User: The target is a MerR HTH family regulatory protein from Verrucomicrobiaceae.

Target sequence: MSSAHSSPLPYESAETETRYSLEVIAELTGVDTATILHYREAGFIPPAERSPASQAIFDQEDLRQLRRIEHLRANCAVNDQGLRLILNLLDEVESLRQQVRQRW

Starting nanobody, numbered sequentially: QVQLVQSGGGLVQAGGSLRLSCAASVRNFSLYYVGWYRQAPGKQRELVADILANGRAVYADSGKGRFTISRDNAKNTVYLQMNRLKPEDTAVYYCHAEMVLLFTIEAWGQGTQVTVSS

Advisor: None of these binders has been made or assayed, so every structure and binding effect is a prediction.

User: L52Y+F103M: good idea or bad idea for binding?

Advisor: Bad idea; predicted binding drops. In the starting binder, CDR2's Leu52 rests on target Thr29, while CDR3's Phe103 lies against target Arg64, Arg68 and Glu94. The variant has no reliable pose, and either mutation could be responsible.

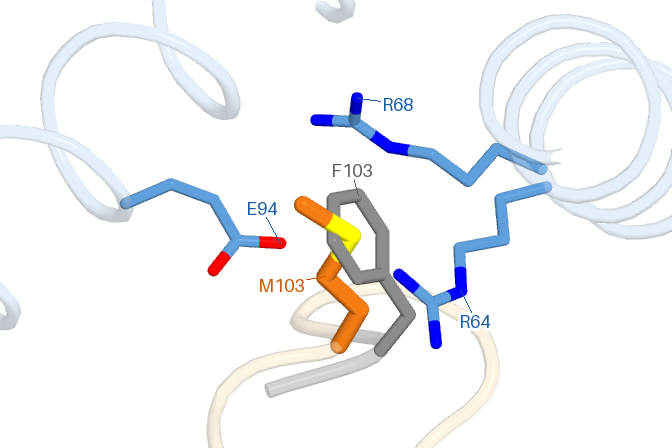
F103M is shown near target Arg64, Arg68 and Glu94, with the old side chain gray, the new one orange and target residues blue. Here and below, any dashes link polar atoms that lie close in one sampled model; the text follows the consensus of the predictions, so the two can differ.

User: Does Y33D retain less affinity than the starting design?

Advisor: No, it is predicted to hold much more, and becomes the working design. CDR1's Tyr33 lies against target Arg67 and hydrogen-bonds to its backbone, whereas Asp33 only grazes it. The binder shifts, bringing its Leu52 onto Arg67 and its Arg56 to target Glu27 and Gly30, though its Leu101 leaves target Leu90. The gain may come from this repositioning and from placing negative charge near an arginine.

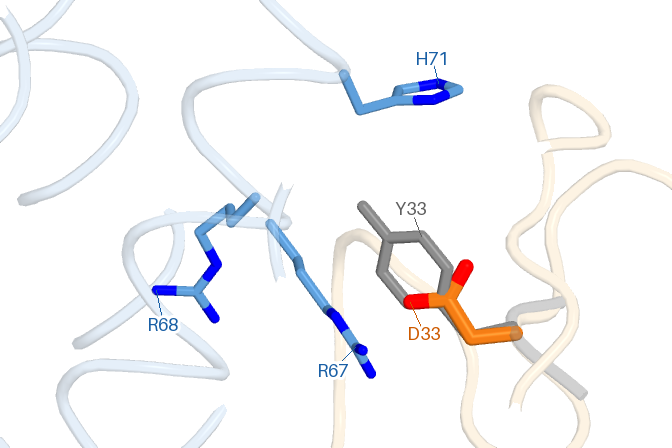
Y33D is shown with target Arg67, Arg68 and His71.

User: Does binding get worse or better with L101I+T104V?

Advisor: Much worse, by the prediction. In CDR3, Leu101 nestles against target His71 and Leu72, and Thr104 hydrogen-bonds to target Glu94 and Arg97. No dependable pose emerges for the variant. Isoleucine branches closer to the backbone and valine lacks the hydroxyl, so either could disturb the fit.

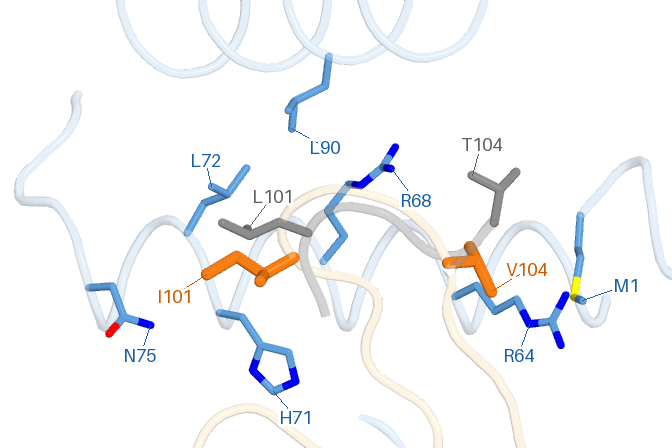
L101I+T104V is shown with target residues including Arg68, His71, Leu72 and Leu90.

User: Is F103W+T104S a good idea or a bad one?

Advisor: A good one; predicted affinity rises, and both mutations join the working design. Trp103 keeps phenylalanine's contacts with target Arg64 and Arg68 and adds Gln65, giving up packing on Glu94 but keeping a backbone hydrogen bond to it. Ser104 preserves the hydrogen bonds to target Glu94 and Arg97. As the pose shifts, binder Leu101 and Leu102 reach target Leu90. A broader ring plausibly suits the arginines, but neither mutation can be credited separately.

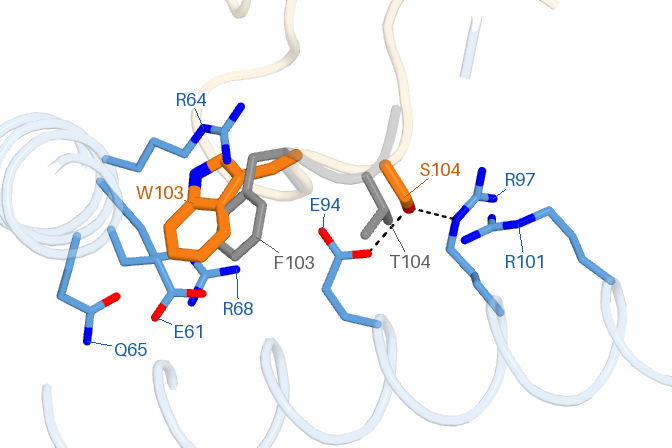
F103W+T104S is shown with target residues including Arg64, Gln65, Arg68, Glu94 and Arg97.

User: Does L102F retain less affinity than the working design?

Advisor: Yes, it is expected to retain less. CDR3's Leu102 touches target Leu90, Val93 and Glu94. Phenylalanine keeps only the first two, and the binder moves, pulling its Leu101 off Leu90. The rigid ring seems to fit this patch less well than leucine.

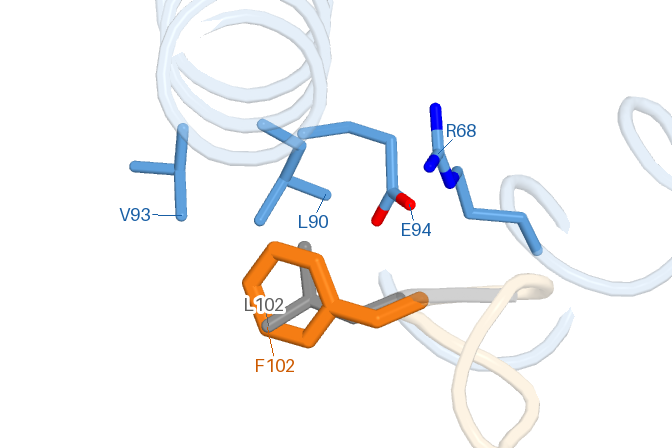
L102F is shown with target Arg68, Leu90, Val93 and Glu94.

User: Can you tell me whether binding gets worse or better with V58I?

Advisor: Most likely neither, so Val58 stays. Both side chains rest on target Leu28 from this CDR2 position, and the extra carbon finds no new partner.

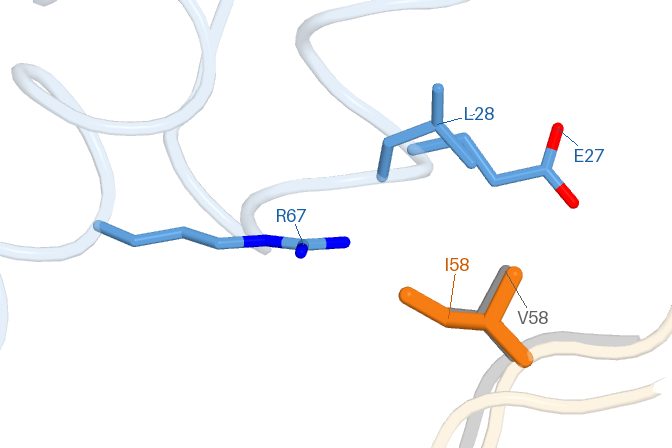
V58I is shown with target Glu27, Leu28 and Arg67.

User: V100Y+W103Q: good idea or bad idea?

Advisor: Bad idea; modelled binding falls sharply. CDR3's Val100 sits against target Arg67 and His71, and Trp103 covers target Arg64, Gln65 and Arg68. The variant cannot be placed reliably. Tyrosine may crowd its site, glutamine may offer too little surface, or both.

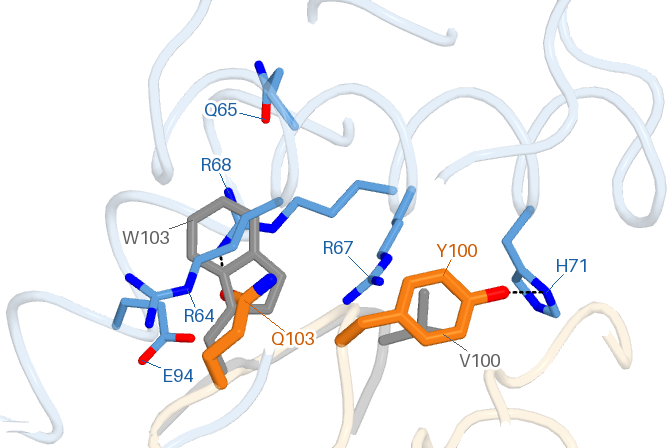
V100Y+W103Q is shown with target residues including Arg64, Arg67, Arg68 and His71.

User: Does the S104F variant retain less affinity?

Advisor: Yes, far less in the prediction. Ser104's hydrogen bonds to target Glu94 and Arg97 give way to a ring that merely leans on Arg97. The pose changes, separating binder Leu102 from Glu94 and binder Ile105 from Arg97. This charged spot appears to favor a small hydrogen-bonding side chain.

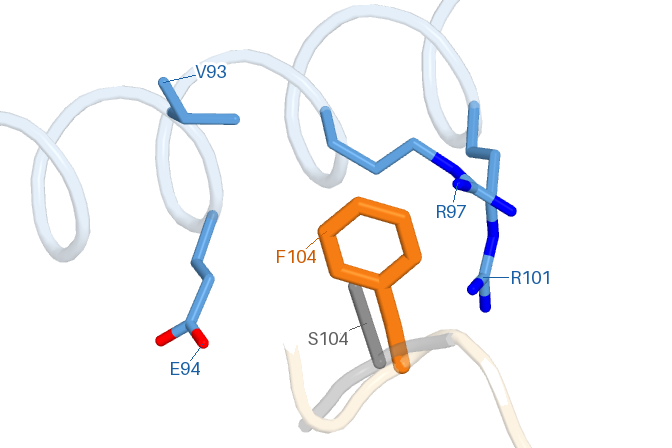
S104F is shown with target Val93, Glu94, Arg97 and Arg101.

User: Is binding worse or better with R56G+S104P?

Advisor: Much worse, most likely. CDR2's Arg56 hydrogen-bonds to the backbone of target Glu27 and touches Gly30, while glycine makes no lasting contact. Pro104, with neither a hydroxyl nor a backbone NH, only brushes target Arg97 and Arg101 in the shifted pose. Both positions lose their hydrogen bonds, and either loss could matter.

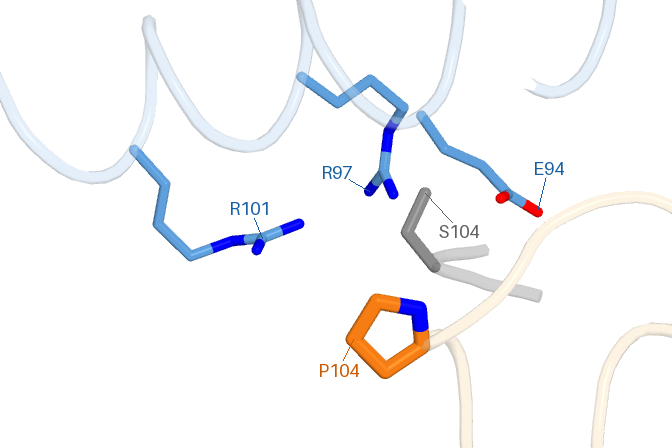
S104P is shown with target Glu94, Arg97 and Arg101.

User: Good idea or bad idea for binding: L102G?

Advisor: Bad idea; computed binding drops steeply, with no trustworthy pose. Glycine removes the side chain that covers target Leu90, Val93 and Glu94, and may also loosen CDR3.

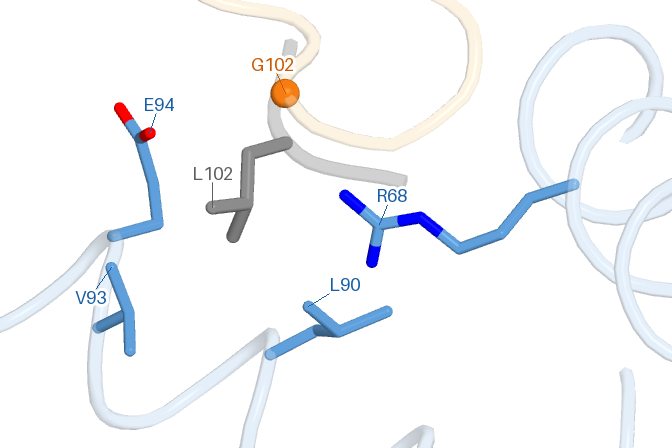
L102G is shown with target Arg68, Leu90, Val93 and Glu94.

User: Does E98L retain less affinity than the working design?

Advisor: No, it is predicted to hold more, and is carried forward. CDR3's Glu98 forms a salt bridge with target Arg64, whereas leucine lies against that side chain. The binder shifts, and its Asp33 now forms a salt bridge with target Arg67, which its Val100 leaves. Arginine has a hydrocarbon stem as well as a charge, so nonpolar contact plus the new ion pair may outweigh the lost one.

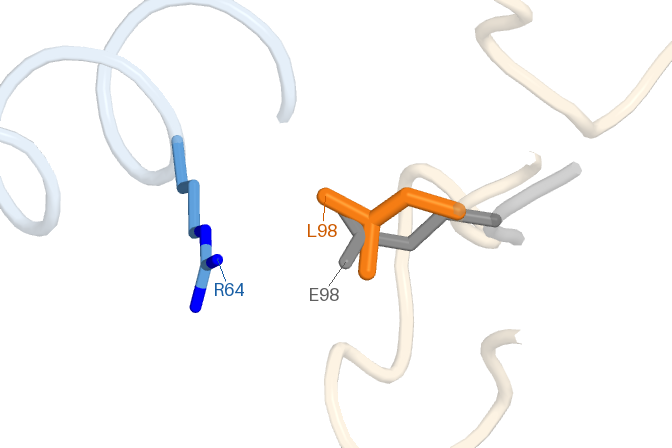
E98L is shown with target Arg64.

User: Does binding get worse or better with S30T+L98P?

Advisor: Far worse, according to the prediction, with no credible pose. CDR1's Ser30 has no stable target contact to lose, while Leu98 rests on target Arg64. Proline might remove that contact and distort the base of CDR3, though an effect of threonine cannot be excluded.

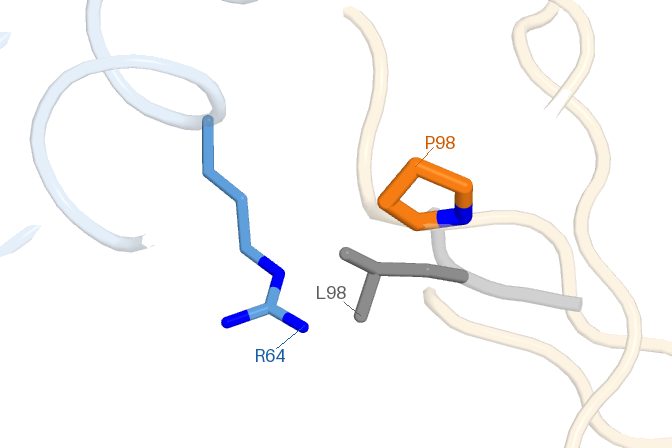
L98P is shown with target Arg64.

User: L52I+L102P: good idea or bad idea?

Advisor: Bad idea; expected affinity falls a long way. Leu52's contact with target Arg67 fades with isoleucine, and Pro102 leaves target Val93 and Glu94, hardly reaching Leu90. In the new pose, binder Leu101 loses its backbone hydrogen bond to target Arg68. Framework Tyr37 meets target Thr18 and Tyr20, evidently without compensating. Proline may bend CDR3 away, but its effect is not isolated.

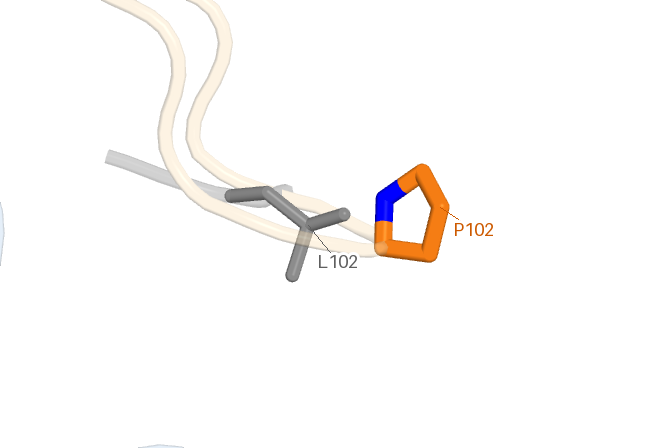
L102P is shown with the old binder laid onto the new pose and no target residue near enough to draw.

User: Does the D33S variant retain less affinity?

Advisor: Yes, the prediction is that it retains less. Asp33's salt bridge with target Arg67 disappears, and serine makes no steady contact, although binder Val100 returns to Arg67. This suggests that aspartate's charge matters as well as its small size.

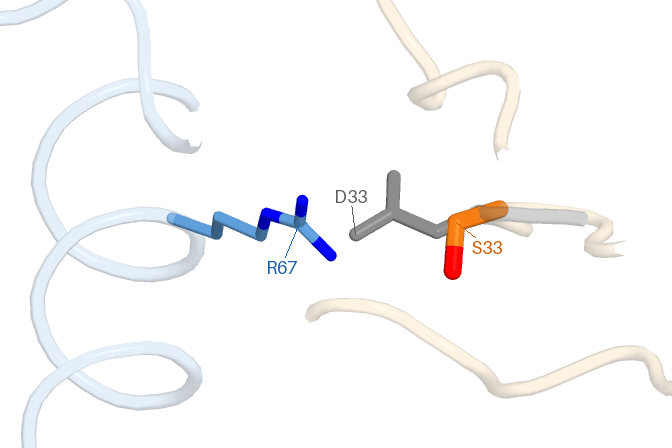
D33S is shown with target Arg67.

User: Can you tell me whether V100L makes binding worse or better?

Advisor: Worse, most likely. Leucine keeps Val100's contacts with target Arg68 and His71 and adds Arg67. However, neighboring binder Leu101 trades His71 for Arg68, so the extra bulk may displace a better contact.

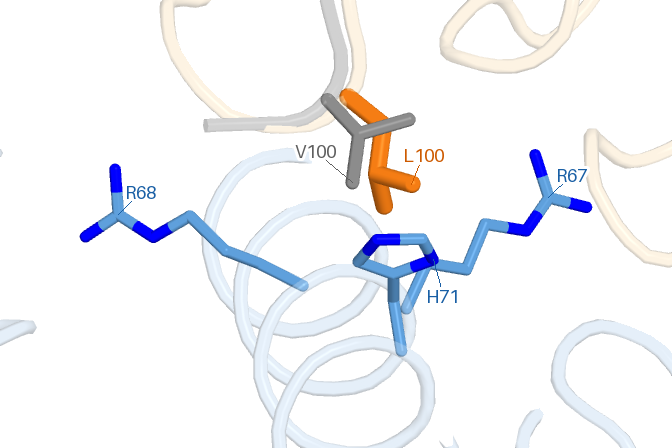
V100L is shown with target Arg67, Arg68 and His71.

User: Is L102D+S104R a good idea or a bad one?

Advisor: A bad one; predicted binding drops heavily. Asp102 pairs with target Arg97 but leaves Val93 and sits near the like-charged Glu94. Arg104 replaces serine's hydrogen bonds with a salt bridge to target Glu94, yet approaches the positive Arg97 and Arg101. Binder Glu106 gains a salt bridge with target Arg64, but binder Leu101, Trp103 and Ile105 each lose a contact. Repulsion and the lost contacts probably outweigh the new pairs.

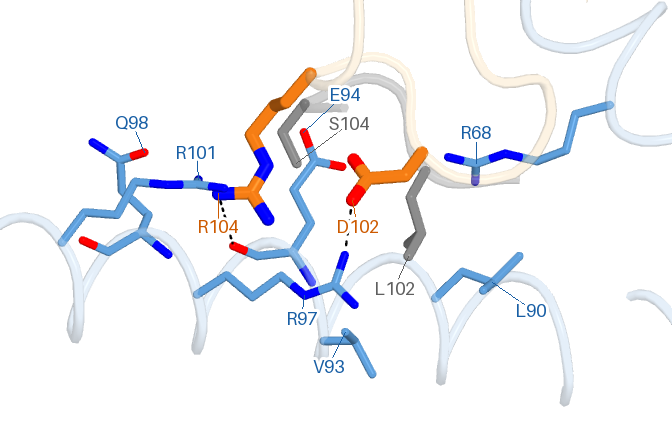
L102D+S104R is shown with target residues including Val93, Glu94, Arg97 and Arg101.

User: Which design is best overall?

Advisor: The one carrying Y33D+E98L+F103W+T104S, which has a confidently modelled interface and is predicted to bind far better than the start.

Final sequence: QVQLVQSGGGLVQAGGSLRLSCAASVRNFSLYDVGWYRQAPGKQRELVADILANGRAVYADSGKGRFTISRDNAKNTVYLQMNRLKPEDTAVYYCHALMVLLWSIEAWGQGTQVTVSS

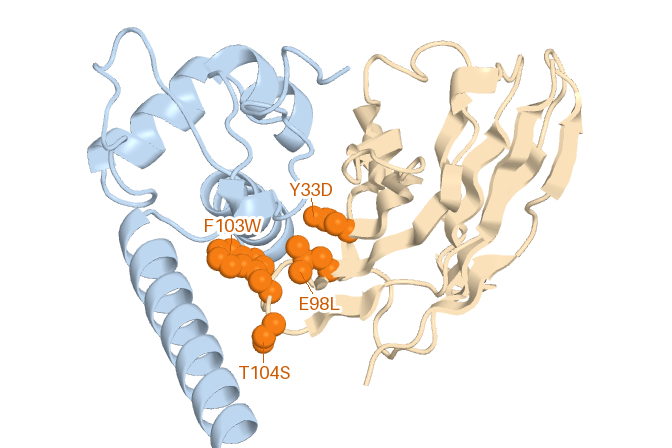
The whole final complex shows the target in pale blue, the binder in pale orange and the mutated side chains as orange spheres.

User: What does this target want from a binder?

Advisor: The predictions favor a largely nonpolar CDR3 laid against the target's helices. That means binder Leu98 on target Arg64, a compact Val100 by target His71, Leu101 against target His71, Leu72 and Leu90, and Leu102 on target Val93. They also favor an aromatic binder residue at 103 over target Arg64 and Arg68, and a small hydroxyl side chain at 104 for target Glu94 and Arg97, with tryptophan and serine the best pair tried.

Outside CDR3, binder Asp33 and Asp50 pair with target Arg67, binder Arg56 reaches the backbone of target Glu27, and binder position 58 accepts valine or isoleucine. The predictions argue against extra bulk at binder positions 100, 102 and 104, and against glycine at 102. Prolines in CDR3 and new charges at 102 and 104 also look unfavorable, though these appear only in paired mutations.